Interviewer: The target is polynucleotide kinase: MLLVEISNTPVIFLDIDGVLNSSISHHHAPDSEKLFFGGDWVYKPLLQAFQNFLKPSPIMIVGVSSWFSVRNEMENVQIMTGLGLIDRFLGTTDFTGGGLSRGNSVLRFVEKI

The starting antibody Fv, numbered sequentially along its heavy chain (HC) and light chain (LC), is: VH: EVKLLESGPGLVAPSESLSITCTISGFPLPFFGFSWIRQPPGKGLEWLGVIWTDDSADFNSLFKSRLSITRDNSKSQVFLEMDSLQTDDTAMYYCAKLLTTGIIRYWGQGTSVTVSS VL: EIVMTQSPKFMSTSIGDRVNITCKATQNVGDKVTWYQQKPGQSPQALIFLAQIPRTGVPARFTGSGSGTDFTLTINNVKSEDLADYFCLQHNSKPETFGSGTKLEIK

A model of the two together, with the target as the first chain:
């Protein structure tokens, strides 16, 4: 998870996997504590903690996860709405050009905006 | 929390100009577009136009010759100007914040404008 | 411009009923229709994004459906707090255009 300032605004470049879920939470959490999006999922207590962290701040969110690159705009709106993050959502870095590193995709997003 | 507050003149004489200021708090202006919408008394909603993050604007063709939409990000403000008002321009005027997808998400409380001699 | 024909204009219903409100577009707008609720004396509030995605916090009894030209807002198990005007908006093409609205009254 990368925090950057763009136009005097803090922006998180969010990877869902390993931030809002983990292999540890997969093995130890019951399905009742998971929020599913098809075969993908987030751990509800981590999501709630992240939402609470964001609540007092003007932090905006850019998605850098493979979750977004495999989905269309409506599906990404549906995911971000289900996570309660849609109002902070600036878009995705899924324009990374043939598997460029996450660092390069962040730089391209910053240049685009 | 996102808040939008419209401030306008209330009463305008026919043929005069209208200026409305929308003041935004709770989120940064540079990343979002804003729309203006009006609602004549007892009637439906009319879309007036939009200002984008690059300061370009698009207008409803019915009003295009009379409208200007501008923004000042340093003041967290968006402005609507309309010329040559007539009595049928009497309405509640709303500013609205878009999601980055272009969806109108948050509406201000509106400001009432009456055009009367 | 794209015309959104909304029906019914007025509906009187009872608590617990199912209500359908429709919008028909004169051209294909894909999924670019959003529904708004305007309670008496209030500004509009987003209800359903992109034809079918409820805003966070919208009760499950509100659902949206359709694509292309035909769109429906469904309110199951109507409650007294659902007294409002309802509007669709197409945002596929400029100018964006609202449906004429549906006034929902509770008997």
């Amino acid at each position: 998870m990368l925090l950057v300032e763009i136009s005097n605004t803090p922006v998180i470049f969010l990877d869902i996997d390993g931030v809002l879920n983990s292999s540890i939470s997969h093995h130890h959490a019951p399905d009742s504590e998971k929020l599913f999006f098809g075969g993908d999922w987030v751990y509800k207590p981590l999501l709630q903690a992240f939402q609470n962290f964001l609540k007092p701040s003007p932090i905006m969110i850019v998605g850098v996860s493979s979750w977004f690159s495999v989905r269309n705009e409506m599906e990404n709106v549906q995911i971000m709405t289900g996570l309660g993050l849609i109002d902070r959502f600036l878009g995705t870095t899924d324009f990374t050009g043939g598997g460029l590193s996450r660092g390069n995709s962040v730089l391209r997003f910053v240049e685009k905006i | 929390e996102v808040k939008l507050l419209e401030s306008g003149p209330g009463l305008v004489a026919p043929s005069e100009s209208l200026s409305i200021t929308c003041t935004i708090s709770g989120f940064p202006l540079p990343f979002f577009g804003f729309s203006w919408i009006r609602q004549p008394p007892g009637k439906g909603l009319e879309w007036l136009g939009v200002i984008w993050t690059d300061d370009s604007a698009d207008f409803n063709s019915l009003f295009k010759s009379r409208l200007s939409i501008t923004r000042d990000n340093s003041k967290s403000q968006v402005f609507l100007e309309m010329d040559s008002l007539q009595t049928d321009d009497t309405a509640m005027y709303y500013c609205a914040k878009l999601l980055t997808t272009g969806i109108i998400r948050y509406w201000g409380q509106g400001t009432s404008v009456t055009v009367s001699s | 411009e794209i015309v959104m024909t909304q029906s019914p204009k007025f509906m009187s219903t009872s608590i617990g009923d199912r209500v359908n409100i429709t919008c028909k577009a004169t051209q294909n707008v894909g999924d670019k229709v959003t529904w708004y609720q305007q309670k008496p004396g209030q500004s509009p509030q987003a209800l359903i994004f992109l034809a079918q995605i409820p805003r966070t916090g919208v009760p499950a009894r509100f659902t949206g459906s359709g694509s292309g030209t035909d769109f429906t807002l469904t309110i199951n198990n109507v409650k007294s707090e659902d007294l409002a005007d309802y509007f669709c908006l197409q945002h596929n093409s400029k100018p964006e255009t609202f449906g004429s609205g549906t006034k929902l009254e509770i008997k």

Designer: Every structure and outcome here comes from computation, not from measurement.

Interviewer: Could you tell me whether LC F49L improves affinity?

Designer: No, predicted affinity drops sharply. Framework residue Phe49 only grazes target Thr81, yet with leucine no reliable binding mode emerges. So faint a contact doesn't explain the loss; perhaps the ring supports neighboring loops.

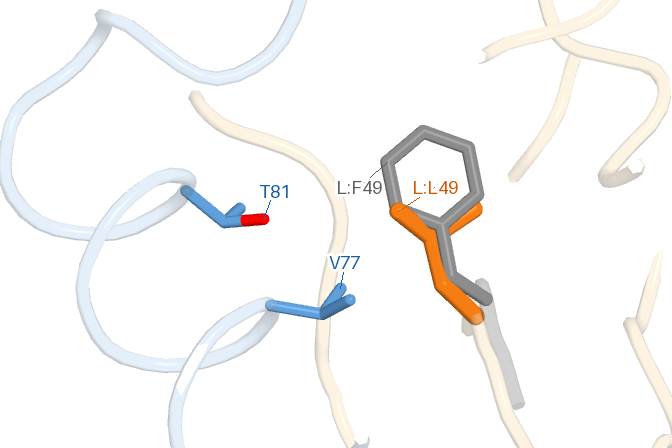
LC F49L near Val77 and Thr81, with the old side chain gray, the new one orange and target residues blue. These views use one predicted model apiece and draw its polar contacts as dashes; the description keeps to bonds found in a majority of the models.

Interviewer: Summarize the consequence of HC Y106I with LC L50I.

Designer: Greatly reduced binding is predicted, with no dependable pose. HC Tyr106 hydrogen-bonds to target Asp87, which isoleucine cannot do, while LC Leu50 rests against target Met74 and Val77. Either change could be responsible.

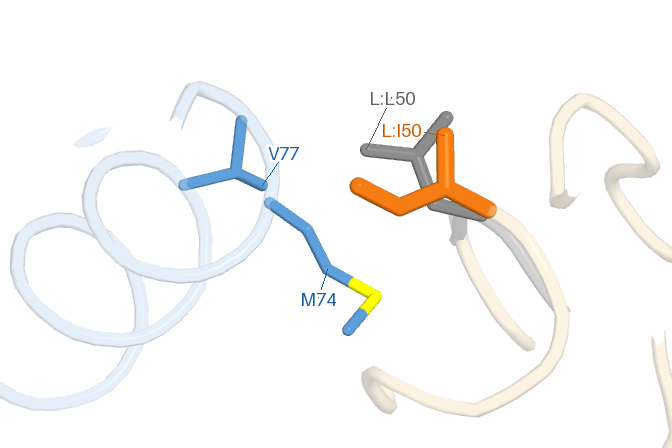
LC L50I beside target Met74 and Val77.

Interviewer: Would dropping HC T101A mean missing a better binder?

Designer: Yes, it is predicted to bind better and becomes the baseline. In CDR-H3, Thr101 brushes target Glu73 and Val77, whereas the smaller alanine settles against Glu73. The pose shifts, and HC Trp52, Ser56 and Asp58 reach target Arg102 through packing, a hydrogen bond and a salt bridge, respectively. That apparently outweighs HC Thr100 losing its contact with target Leu90 and its hydrogen bond to the Phe89 backbone.

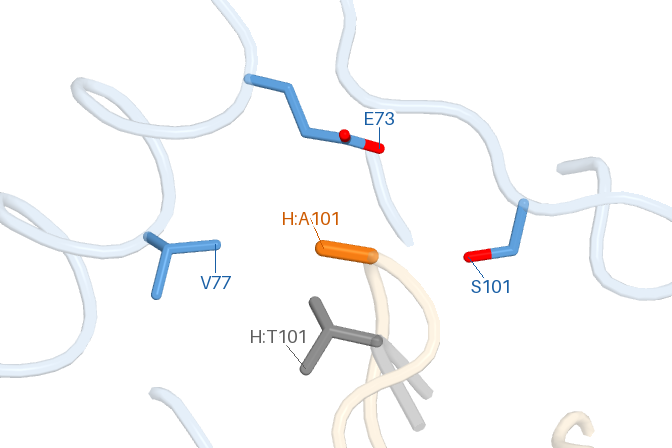
HC T101A with target Glu73, Val77 and Ser101.

Interviewer: Does LC L50K improve affinity?

Designer: No, computed affinity falls steeply, and the pose becomes uncertain. Leu50, in CDR-L2, covers Met74 and Val77 on a target helix. That greasy patch probably suits leucine better than a long, charged lysine.

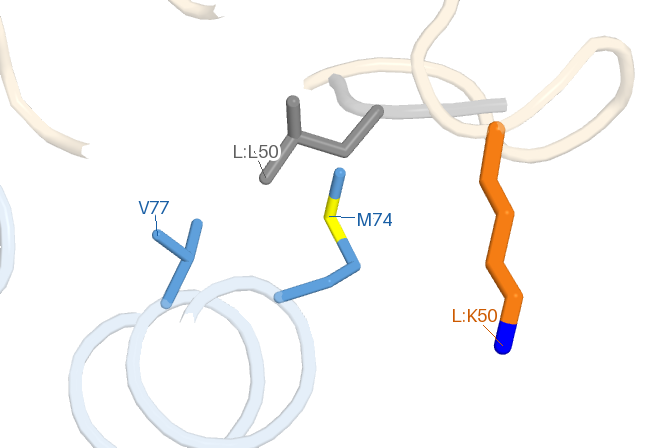
LC L50K near target Met74 and Val77.

Interviewer: What is the consequence of HC S56Y with LC D31G?

Designer: Reduced binding, as modelled. In CDR-H2, tyrosine leans on target Arg102 where serine made a hydrogen bond, and that arginine's salt bridge moves from HC Asp58 to Asp54. In CDR-L1, glycine gives up most of Asp31's contact with target Met74. The two effects can't be separated.

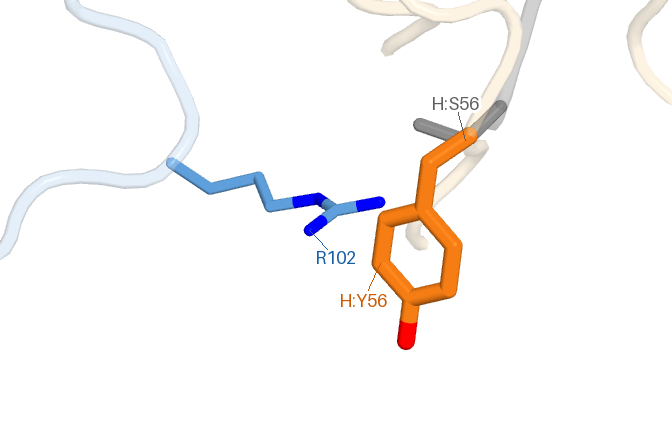
HC S56Y beside target Arg102.

Interviewer: I'm tempted to drop HC G33I with W52I. Would I miss a better binder?

Designer: No, drop it; predicted binding declines severely, with no convincing pose. Trp52 lays a broad ring against target Arg102, while Gly33, in CDR-H1, has no steady target contact. Losing the ring or crowding the glycine's space might each be costly.

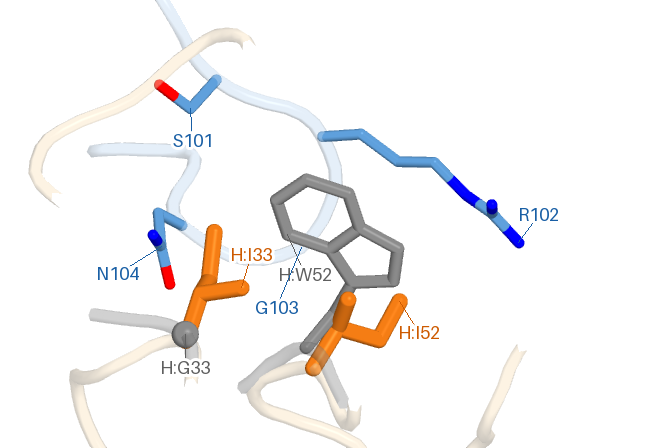
HC W52I and G33I laid onto the baseline pose, with target Ser101, Arg102, Gly103 and Asn104.

Interviewer: Does affinity improve with LC T56R?

Designer: No, it is expected to drop heavily. Thr56, in CDR-L2, hydrogen-bonds to the backbone of target Thr81, and arginine yields no trustworthy pose. That bond may need a short polar side chain.

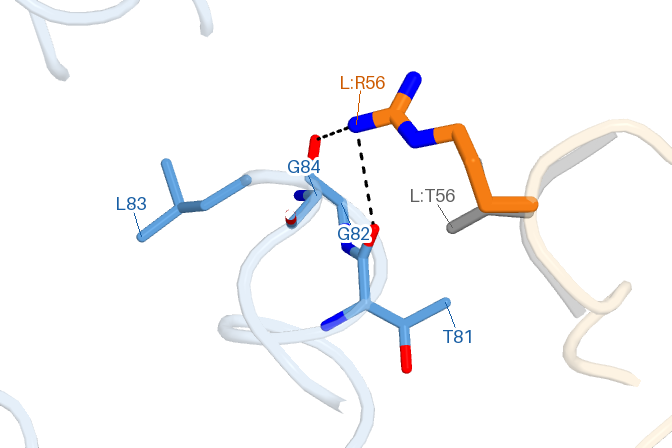
LC T56R near target Thr81, Gly82, Leu83 and Gly84.

Interviewer: Summarize the effect of LC L50I alone.

Designer: Much weaker predicted binding. Isoleucine still touches target Met74 and Val77, but the salt bridge from LC Lys32 to target Glu73 disappears. Since lysine also fares badly here, I infer that leucine's shape matters as well as its hydrophobicity.

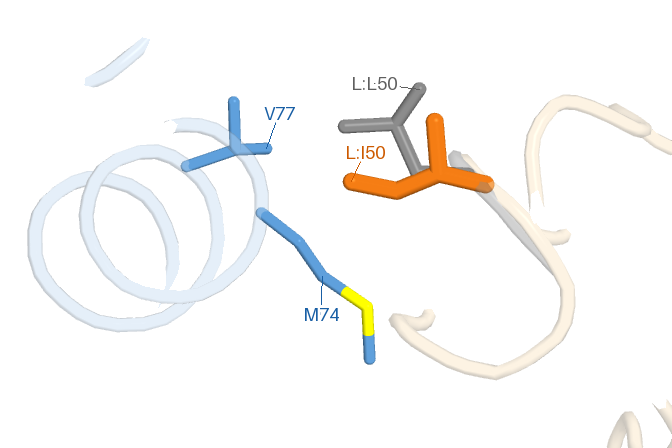
LC L50I with target Met74 and Val77.

Interviewer: Would skipping HC T53W cost me a better binder?

Designer: No, computed binding declines. Thr53, in CDR-H2, skims target Gly103 and Asn104, while tryptophan reaches Lys112. The pose moves and HC Ser56 loses its hydrogen bond to target Arg102, so the added bulk seems to disturb more than it gains.

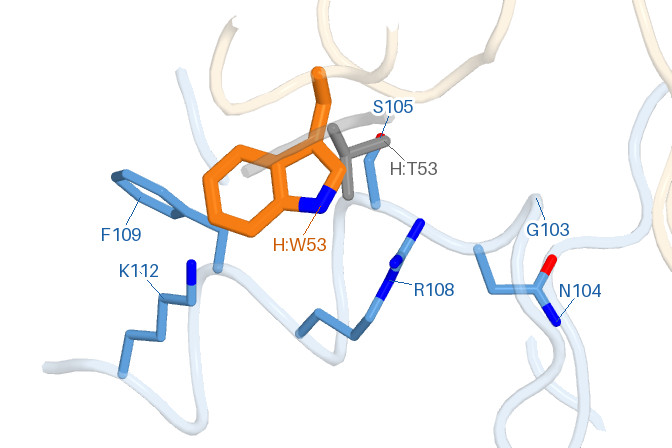
HC T53W among target Gly103, Asn104, Arg108, Phe109 and Lys112.

Interviewer: Can you tell me whether HC F27V raises affinity?

Designer: No, modelled affinity plunges, leaving no credible pose. Phe27, in CDR-H1, lies against Met60 on a target strand. Valine may be too short to reach it or to hold the loop's shape.

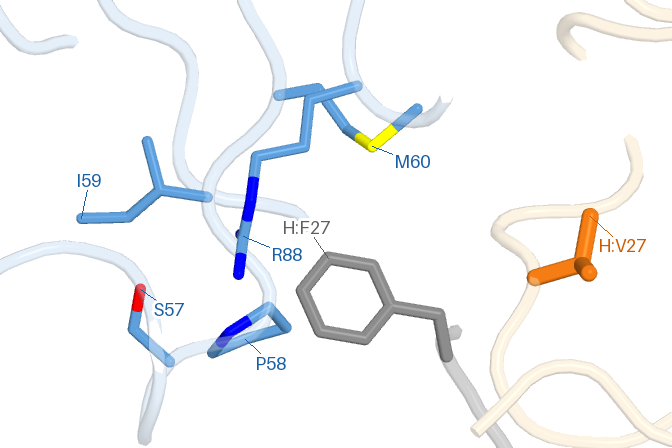
HC F27V laid onto the baseline pose, near target Pro58, Ile59, Met60 and Arg88.

Interviewer: What follows from HC L99D with LC T56Q?

Designer: Sharply reduced predicted binding, and no settled pose. HC Leu99, in CDR-H3, lightly touches target Ile86 and Asp87, so aspartate could bring like charges together. Glutamine may also be too long for LC Thr56's bond to the target Thr81 backbone. Neither change is isolated.

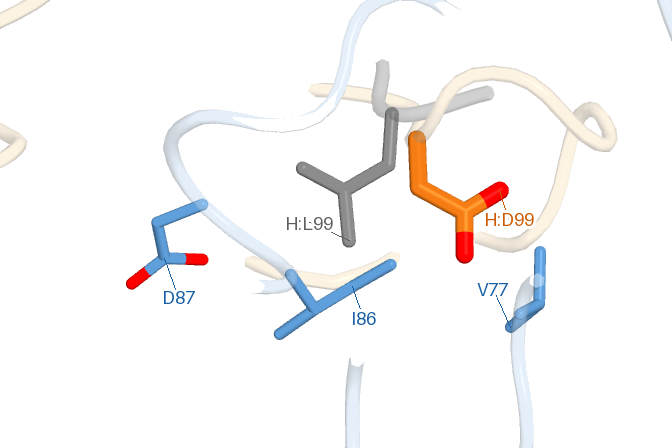
HC L99D near target Val77, Ile86 and Asp87.

Interviewer: If I drop HC P30R with F34I, do I miss a better binder?

Designer: Yes, keep the pair; predicted binding improves, making this the baseline. Neither original CDR-H1 residue steadily contacts the target. Arg30 now reaches target Ser7, while Ile34 still makes no steady contact. The added contact is a plausible reason, but Ile34 could help indirectly.

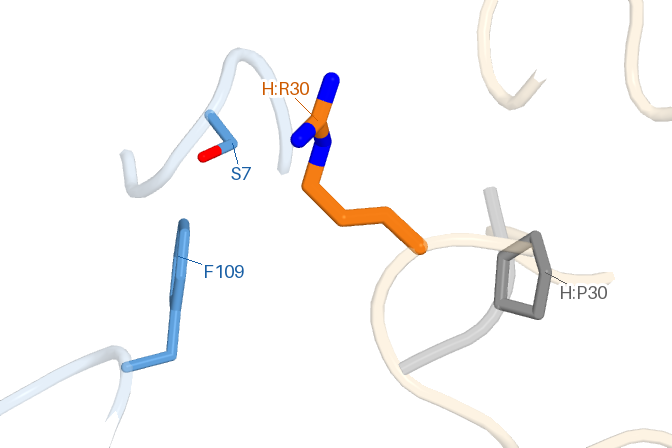
HC P30R with target Ser7 and Phe109.

Interviewer: Does HC L99H improve affinity?

Designer: No, predicted affinity drops a long way, and the pose is unresolved. Leu99's light contact with target Ile86 and Asp87 hardly explains that. Taken with the aspartate variant, it suggests this position prefers a nonpolar side chain.

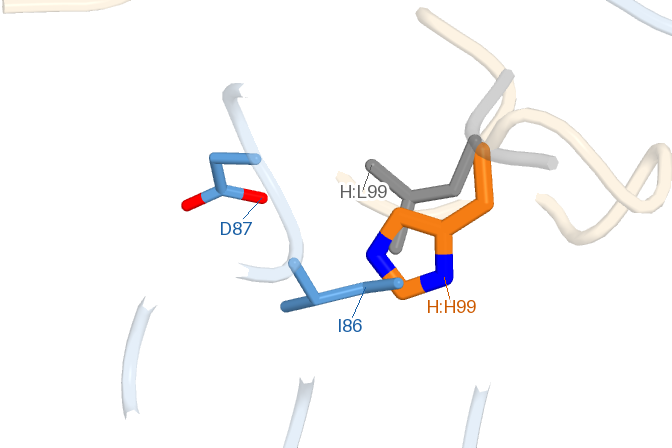
HC L99H beside target Ile86 and Asp87.

Interviewer: Summarize the consequence of HC P28W.

Designer: Greatly reduced binding in the model, with no reliable placement. Pro28 nestles against target Thr9 and Met60. Tryptophan is far larger and removes proline's constraint on CDR-H1, either of which could spoil the fit.

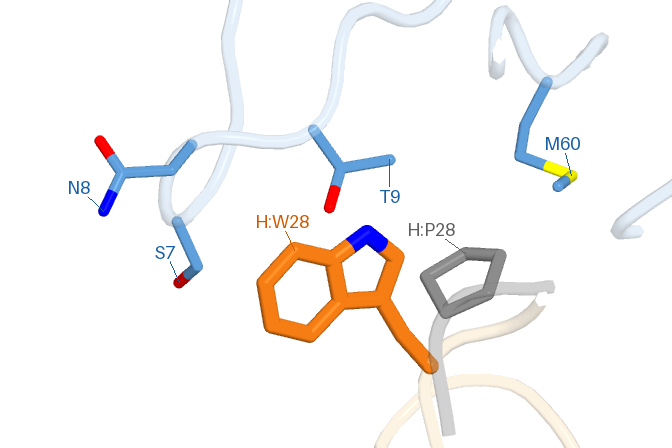
HC P28W near target Ser7, Asn8, Thr9 and Met60.

Interviewer: I'm tempted to drop HC T100V. Would that lose a better binder?

Designer: Yes, it is expected to bind better and becomes the baseline. Thr100 touches target Phe89 but has lacked its hydrogen bond since the T101A round. Valine swaps the hydroxyl for a methyl and contacts both Phe89 and Leu90, which likely suits these hydrophobic neighbors.

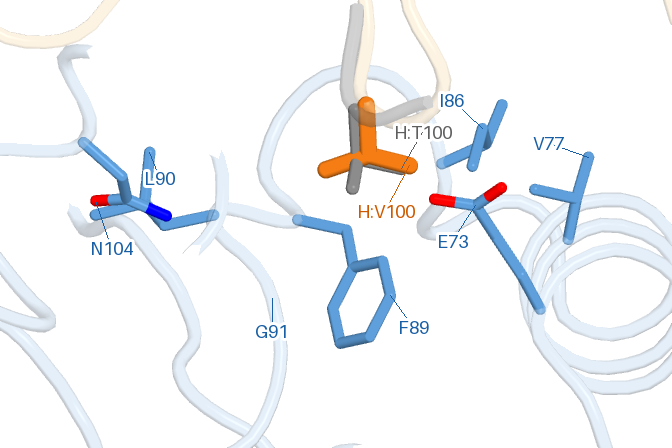
HC T100V among target Val77, Ile86, Phe89, Leu90 and Gly91.

Interviewer: Does HC D58L with Y106H improve affinity?

Designer: No, predicted affinity is about steady, so the baseline stays. Leu58 forfeits the salt bridge to target Arg102, and His106 stays against target Asp87 without tyrosine's hydrogen bond. Those bonds may be dispensable, although the paired changes could mask each other's effects.

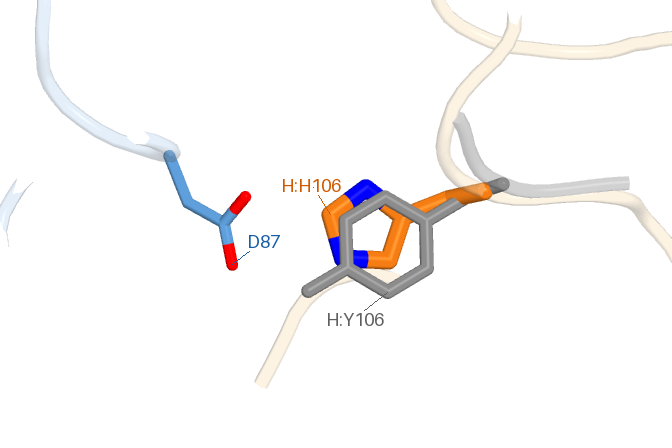
HC Y106H beside target Asp87.

Interviewer: What is the effect of HC A101R with LC D31N?

Designer: Far weaker computed binding, without a convincing pose. HC Ala101 sits against target Glu73, and LC Asp31 against Met74. Arginine complements glutamate in charge but may not fit where trimming threonine helped. The asparagine could also contribute.

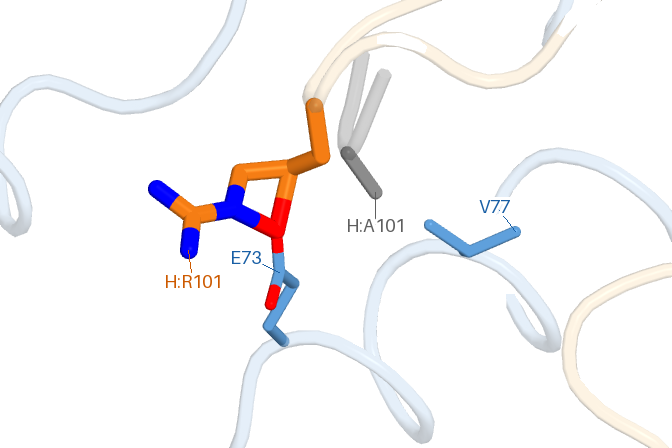
HC A101R near target Glu73 and Val77.

Interviewer: Would dropping HC W52Y with D54T mean missing a better binder?

Designer: Yes, keep both; predicted binding improves, and this becomes the baseline. Trp52 rests on target Arg102, and Asp54 contacts Gly103, including a hydrogen bond between backbones. Neither replacement holds a steady contact, and HC Phe31 loses target Val106. However, HC Arg30 gains a hydrogen bond to the target Ile113 backbone. These contacts don't fully explain the gain, and neither change can be credited alone.

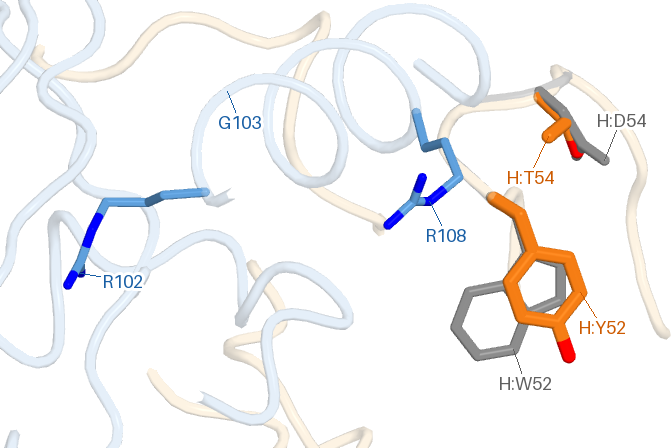
HC D54T and W52Y near target Arg102, Gly103 and Arg108.

Interviewer: Which design is best overall?

Designer: That one, carrying HC P30R, F34I, W52Y, D54T, T100V and T101A with the LC unchanged. It is predicted to bind far better than the start, with a confidently modelled interface.

Its sequence is: VH: EVKLLESGPGLVAPSESLSITCTISGFPLRFFGISWIRQPPGKGLEWLGVIYTTDSADFNSLFKSRLSITRDNSKSQVFLEMDSLQTDDTAMYYCAKLLVAGIIRYWGQGTSVTVSS VL: EIVMTQSPKFMSTSIGDRVNITCKATQNVGDKVTWYQQKPGQSPQALIFLAQIPRTGVPARFTGSGSGTDFTLTINNVKSEDLADYFCLQHNSKPETFGSGTKLEIK

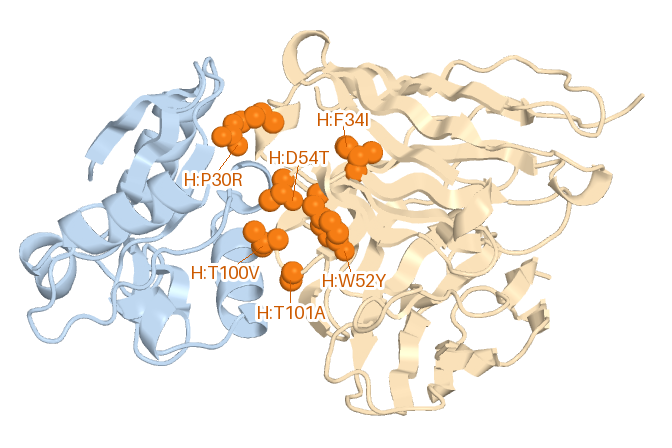
The final complex, with the target pale blue, the binder pale orange and changed side chains as orange spheres.

Interviewer: What does this target want from a binder?

Designer: The predictions favor closely fitted hydrophobic side chains. HC Pro28, Phe31 and Phe32 cover the target surface formed by Ile6, Thr9, Met60, Leu90 and Ile113, and HC Phe27 is worth retaining. In CDR-H3, they favor leucine at 99 against target Ile86, valine at 100 against Phe89 and Leu90, and a small residue at 101 against Glu73. LC Leu50 and Ile53 cover the target helix from Met74 to Thr81, with LC Phe49 kept alongside.

Polar contacts complete the modelled interface: LC Lys32 with target Glu73, LC Thr56 with the Thr81 backbone, HC Arg30 with Ser7 and Ile113, and HC Lys97 and Tyr106 with Asp87. Contacts with target Arg102 look optional.

The predictions argue against tryptophan at HC 28 or 53, polar residues at HC 99, long side chains at LC 56, and replacing LC Leu50, even with isoleucine.